Target: Carrier domain-containing protein from Actinomycetes, possibly a single domain of it.

Target sequence: MDATTANDLSSKVLATVITAVQRVYSGEVDENLDLIAAGFDSLSSMELTTILEQELGVDCTLADIFDTTSLVELADLLVQRINEAGNR

Starting minibinder: SRIERMVEYFVQLREEFREAVREFEENGSEEARRRVERISRGLEAFREDLLEIIREEGPDLGEELVEFYLEIIRQ

The predicted pose of the binder on its target:
Amino acid sequence: MDATTANDLSSKVLATVITAVQRVYSGEVDENLDLIAAGFDSLSSMELTTILEQELGVDCTLADIFDTTSLVELADLLVQRINEAGNR
Amino acid sequence: SRIERMVEYFVQLREEFREAVREFEENGSEEARRRVERISRGLEAFREDLLEIIREEGPDLGEELVEFYLEIIRQ
Repeated sequence: MDATTANDLSSKVLATVITAVQRVYSGEVDENLDLIAAGFDSLSSMELTTILEQELGVDCTLADIFDTTSLVELADLLVQRINEAGNR
Repeated sequence: SRIERMVEYFVQLREEFREAVREFEENGSEEARRRVERISRGLEAFREDLLEIIREEGPDLGEELVEFYLEIIRQ
């Protein structure tokens, strides 16, 4: 896996995360948004995990949503899982 | 149902919380501590939302099913 392909994946996953959050959140969304600090409710958080799993084909849990402090951090976590799934 | 699905998410989140606690007990790092705090807050908020939804929809479910869900949540 070359570095260009890895960077391309990171950009695509971040864009997917931002778009998914925009579907369930009425406020402004950028890559630095902290979902807990933004006040995400339980149903929106559940829906977000479902969208991300559907779009990306890897596990995404409520703990992932709550543990991360930015959408960049969430996207990086999901990129790591995509890479792990590809190695299996 | 919505309640059934939320209970499933709650159980999974509770197990993730317990895992976060075990990791903090093993390594004690600031990162591990922060993870426990954030997941704990999320778990508490989720539990409160779930209990409120059960109160609102519970009359339609029947007492036995409501008590079943409440028992799962108490664990």

All structures here are modeled, and each verdict on binding is a prediction drawn from them rather than a measurement.

## Candidate 1

If Phe46His is introduced into the starting design, the predicted verdict for binding is severe impairment. On binder helix 2, Phe46 rests against the target's Ser42, Met46 and Leu62, whereas the variant cannot be placed reliably. A smaller, polar ring probably suits this largely hydrophobic patch poorly. The starting design remains the current lead.

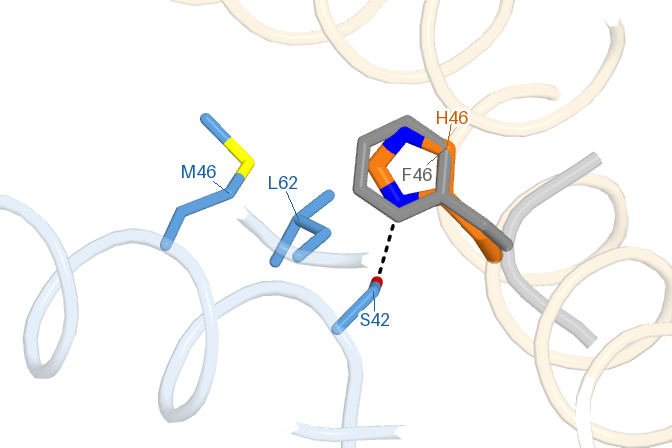
Phe46His beside target Ser42, Met46 and Leu62, with the old side chain gray, the new one orange and target residues blue. Throughout, dashed lines are the polar contacts of just the one model drawn; the description keeps to bonds found in a majority of the models.

## Candidate 2

Expected effect on affinity of Glu16Asn with Arg35Glu: strongly detrimental. In the current lead, Glu16 on helix 1 meets target Ala63, and Arg35 on helix 2 lies against target Asp67. The variant has no dependable pose. Glu35 may repel Asp67, but the two mutations cannot be judged separately.

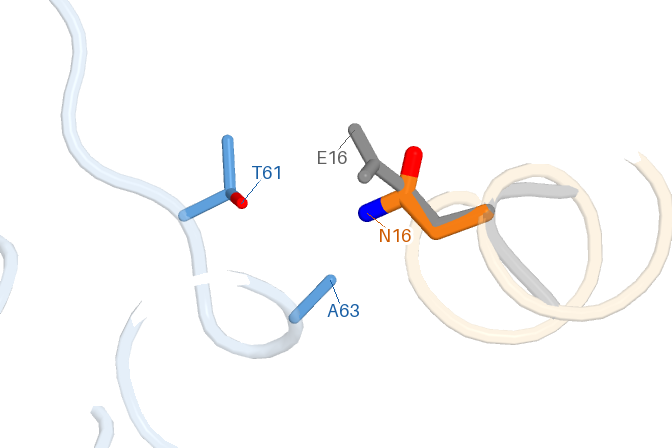
Glu16Asn near target Thr61 and Ala63, overlaid on the earlier pose.

## Candidate 3

The Met6Arg and Gly42Asn variant is compared with the current lead, and its predicted binding is far worse. Met6 on helix 1 nestles against target Leu43 and Met46, while Gly42 on helix 2 only grazes target Phe66. No convincing complex emerges. Charge on a nonpolar surface, crowding near Phe66, or both could be responsible.

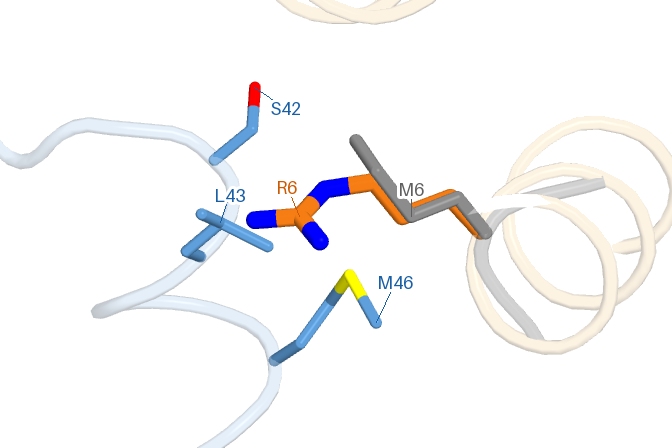
Met6Arg near target Ser42, Leu43 and Met46, overlaid on the earlier pose.

## Candidate 4

Once Arg34Phe and Arg35Gln are introduced, the modeled interaction weakens sharply. Both sit on helix 2, where Arg34 skims target Asp67, Thr69 and Glu73, and Arg35 leans on Asp67. The variant's placement is uncertain. Removing two positive charges beside an acidic patch plausibly explains the loss, though each one's share is unknown.

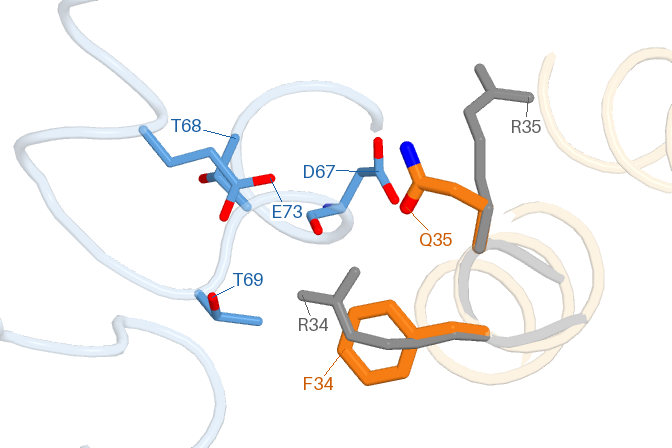
Arg34Phe and Arg35Gln near target Asp67, Thr68, Thr69 and Glu73, overlaid on the earlier pose.

## Candidate 5

Here is the call for Arg2Gln with Ile39Val: predicted binding is down. Arg2, at the start of helix 1, contacts target Leu43, and Ile39 on helix 2 covers target Ala63. Both replacements are shorter and might reach their partners less well, but without a trustworthy pose neither can be singled out.

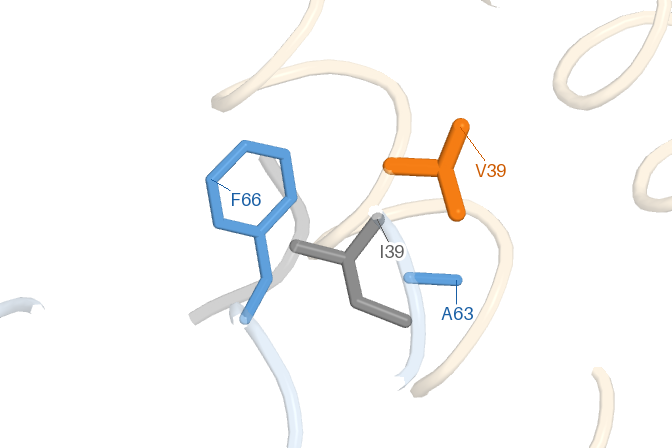
Ile39Val beside target Ala63 and Phe66.

## Candidate 6

If Tyr9Phe is introduced, the forecast for binding is major impairment. Tyr9 on helix 1 lays its ring against target Met46 and Leu62 and hydrogen bonds to target Thr50. Phenylalanine keeps the ring but lacks the hydroxyl, and the complex becomes uncertain, suggesting that this hydrogen bond helps anchor the helix.

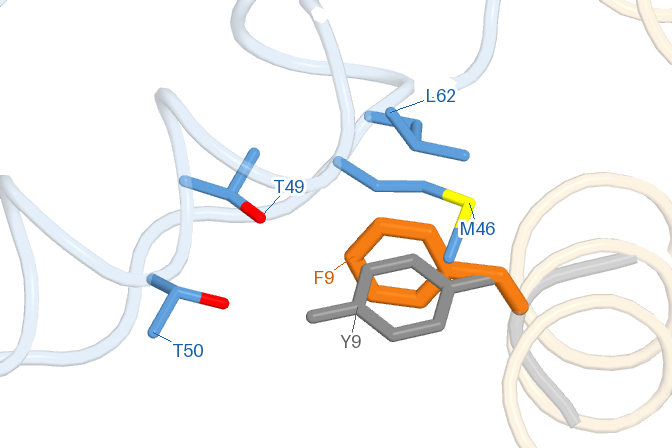
Tyr9Phe near target Met46, Thr49, Thr50 and Leu62, overlaid on the earlier pose.

## Candidate 7

Predicted effect on affinity of Met6Asp: highly detrimental. A short carboxylate replaces the flexible, nonpolar chain that covers target Leu43 and Met46, and no reliable pose results. With position 6 now changed alone, the likely lesson is that this surface needs a hydrophobic partner, which also fits the Met6Arg candidate.

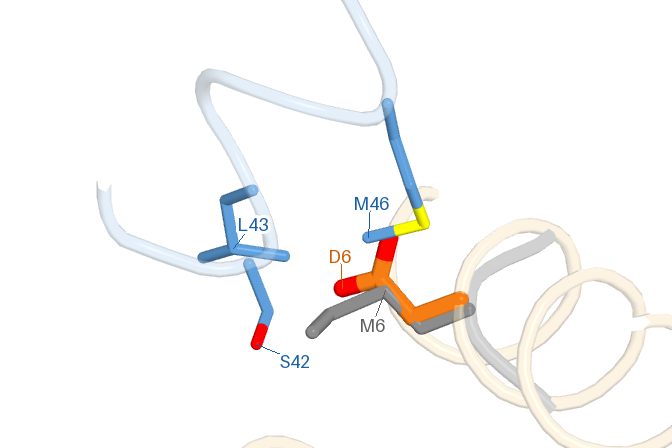
Met6Asp beside target Ser42, Leu43 and Met46.

## Candidate 8

Against the current lead, the Arg5Gln variant is predicted to bind much worse. Arg5 on helix 1 lies along target Met46 without forming a salt bridge, and the glutamine variant finds no settled position. A smaller polar side chain may cover methionine less well, but that single contact hardly explains so large a drop.

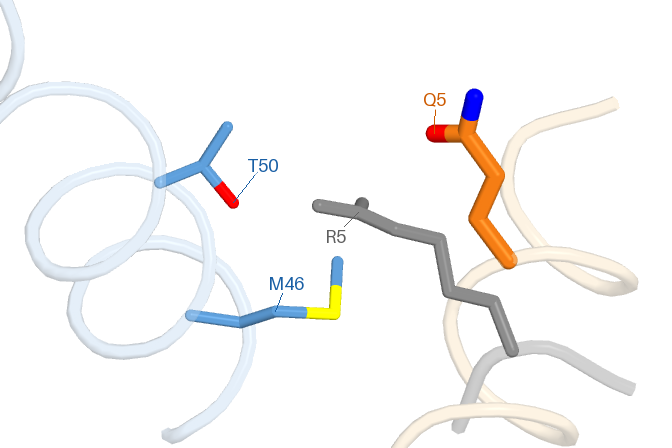
Arg5Gln beside target Met46 and Thr50.

## Candidate 9

Once Glu31Arg is introduced, the interaction is predicted to strengthen greatly. Glu31 on helix 2 has no lasting contact with the target, whereas Arg31 forms a salt bridge with target Asp67. The reversal probably both removes a like charge near the acidic patch and adds attraction. This candidate becomes the current lead.

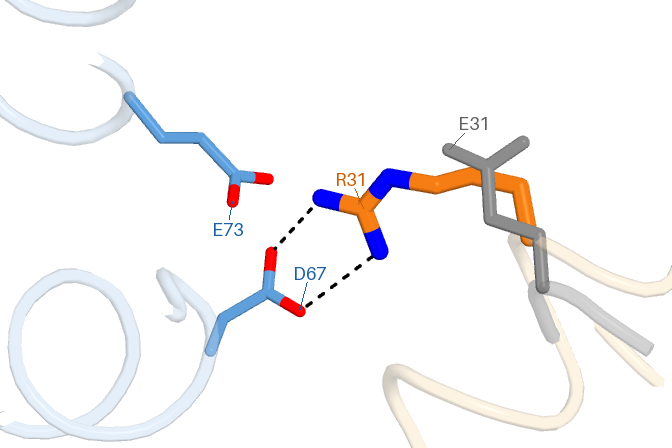
Glu31Arg beside target Asp67 and Glu73.

## Candidate 10

The call for Arg2Lys is that predicted binding is essentially flat. Lysine rests on target Leu43 just as arginine does. Both offer a long aliphatic stem and a positive tip, so the guanidinium group itself seems dispensable. The current lead keeps Arg2.

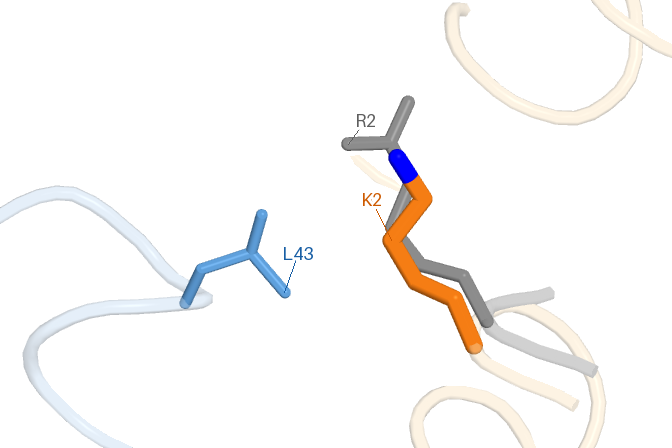
Arg2Lys beside target Leu43.

## Candidate 11

If Phe46Met is introduced, the computed verdict for binding is heavy impairment. The binder gives up the ring that spans target Ser42, Met46 and Leu62, and its pose becomes unreliable. Methionine is nonpolar but flexible, and histidine is aromatic but polar, so together the variants suggest a need for a broad, rigid, hydrophobic ring.

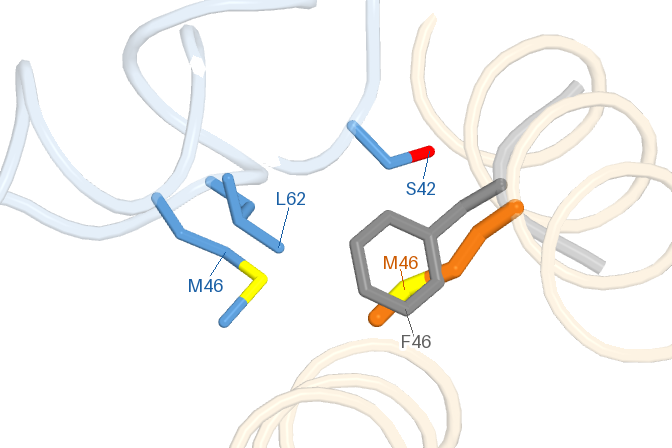
Phe46Met near target Ser42, Met46 and Leu62, overlaid on the earlier pose.

## Candidate 12

Expected effect on affinity of Ile39Met with Asp49His: very detrimental. Ile39 covers target Ala63, while Asp49, further along helix 2, hydrogen bonds to both the backbone and side chain of target Ser42. The variant has no credible docking arrangement. Histidine may not reproduce the carboxylate's bonds, though Met39 could also contribute.

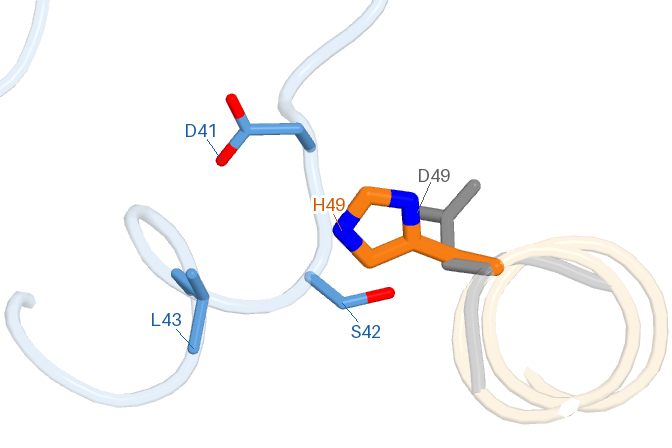
Asp49His near target Asp41, Ser42 and Leu43, overlaid on the earlier pose.

## Candidate 13

The Ile39Pro variant is weighed against the current lead, and its modeled binding is far poorer. The side chain facing target Ala63 is replaced, and no firm pose remains. Proline cannot donate a backbone hydrogen bond, so distortion of helix 2 may matter as much as lost packing.

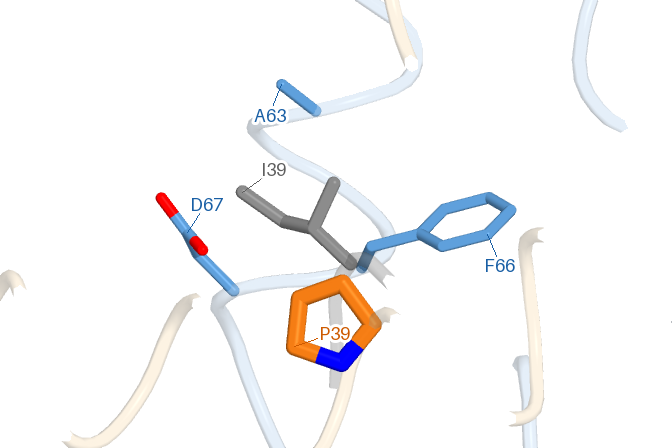
Ile39Pro beside target Ala63, Phe66 and Asp67.

## Candidate 14

Once Glu16Asp is introduced, the computed interaction strengthens. Aspartate keeps the negative charge on a shorter side chain and meets target Ala63 as glutamate does, so the contacts do not explain the gain. Shortening alone is therefore an unlikely cause of the loss in the Glu16Asn candidate. This variant becomes the current lead.

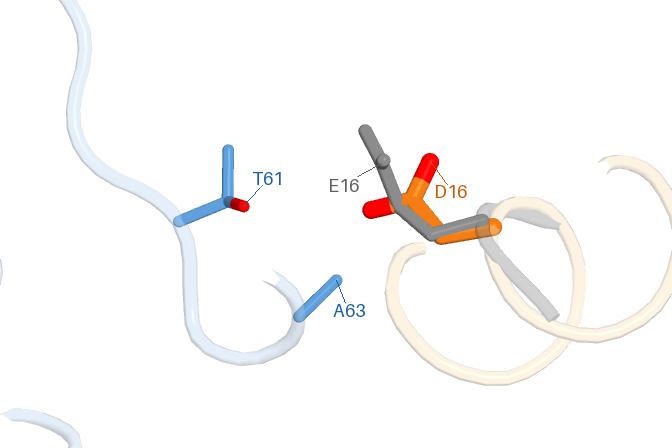
Glu16Asp beside target Thr61 and Ala63.

## Candidate 15

The call for Ser40Gly with Arg41Ile is that predicted binding is up. On helix 2, position 40 makes no persistent target contact before or after. Arg41 only brushes target Ile36, whereas Ile41 packs against it. That hydrophobic pairing is a plausible source of the gain, although neither mutation is tested alone. Both enter the current lead.

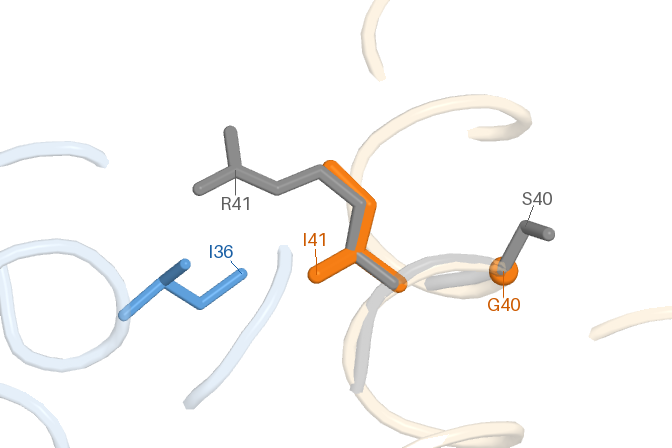
Arg41Ile and Ser40Gly with target Ile36.

## Candidate 16

If Arg5Phe is introduced, the predicted verdict for binding is no real change. The ring makes only glancing contact with target Met46, less than arginine does. Since phenylalanine is tolerated and glutamine is not, size may count for more than charge here, but the contacts leave this unresolved. Arg5 stays.

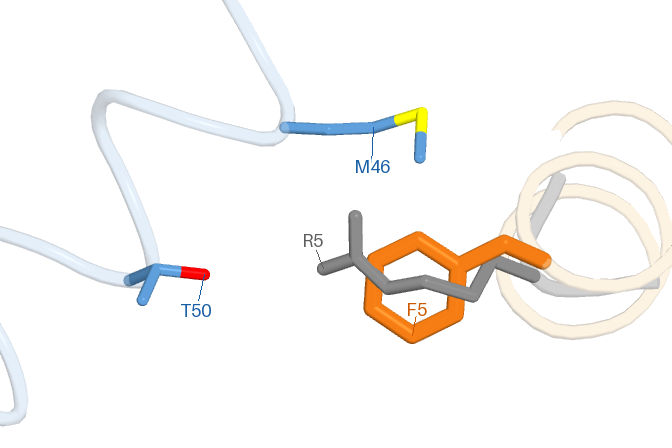
Arg5Phe beside target Met46 and Thr50.

## Candidate 17

Predicted effect on affinity of Arg38Met: sharply detrimental. Arg38 on helix 2 forms a salt bridge with target Asp34 and hydrogen bonds to the backbone of target Phe66, Asp67 and Thr68. It also packs against target Ile36, Phe66, Asp67 and Thr69. Methionine, lacking the charge and hydrogen bond donors, merely skims Phe66 and Asp67.

Binder Arg34 also loses the salt bridge it makes with target Asp67 in the current lead, and binder Ile41 loses contact with target Ile36. Arg38 thus appears to hold this whole region in place, and it is retained.

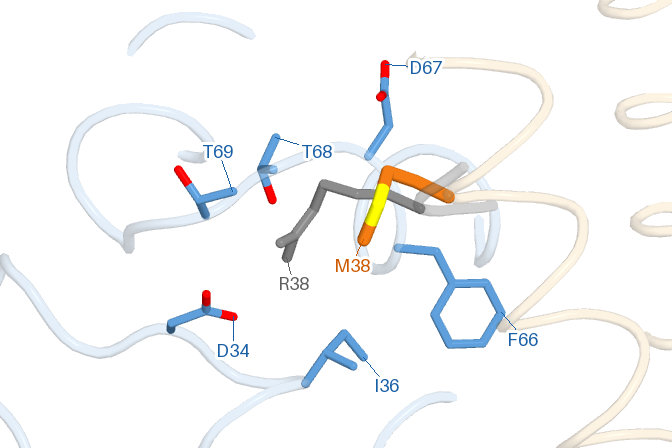
Arg38Met among target Asp34, Ile36, Phe66, Asp67, Thr68 and Thr69.

## Final design

The best design is candidate 15, carrying Glu16Asp, Glu31Arg, Ser40Gly and Arg41Ile. Its interface is modeled with confidence, and it is predicted to bind far better than the starting design.

Final sequence: SRIERMVEYFVQLREDFREAVREFEENGSERARRRVERIGIGLEAFREDLLEIIREEGPDLGEELVEFYLEIIRQ

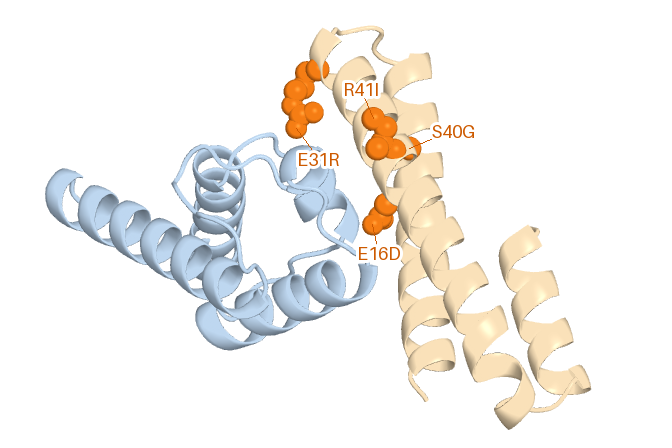
The final complex, with the target pale blue, the binder pale orange and side chains that differ from the start as orange spheres.

## What this target wants

The predictions favor nonpolar cover for the target's Leu43, Met46, Leu62, Ala63 and Phe66, supplied by binder Met6, Tyr9, Leu13, Ile39 and Phe46. Position 9 prefers to keep its hydroxyl for target Thr50, and position 46 its hydrophobic ring. Binder Asp49 pairs with target Ser42, and Ile41 with target Ile36, though neither contribution is isolated.

They also favor positive charge facing the target's acidic residues. Binder Arg38 ties target Asp34 to the backbone from Phe66 to Thr68. In the final model, binder Arg31, Arg34 and Arg35 all form salt bridges with target Asp67, and Arg34 also reaches target Glu73. Elsewhere on the binder, position 16 prefers aspartate to glutamate, position 2 accepts arginine or lysine, and position 5 accepts arginine or phenylalanine.

The models argue against charge at binder position 6, glutamine at 5, phenylalanine at 9, proline at 39, histidine or methionine at 46, and stripping arginines from the face that meets the target's acidic patch.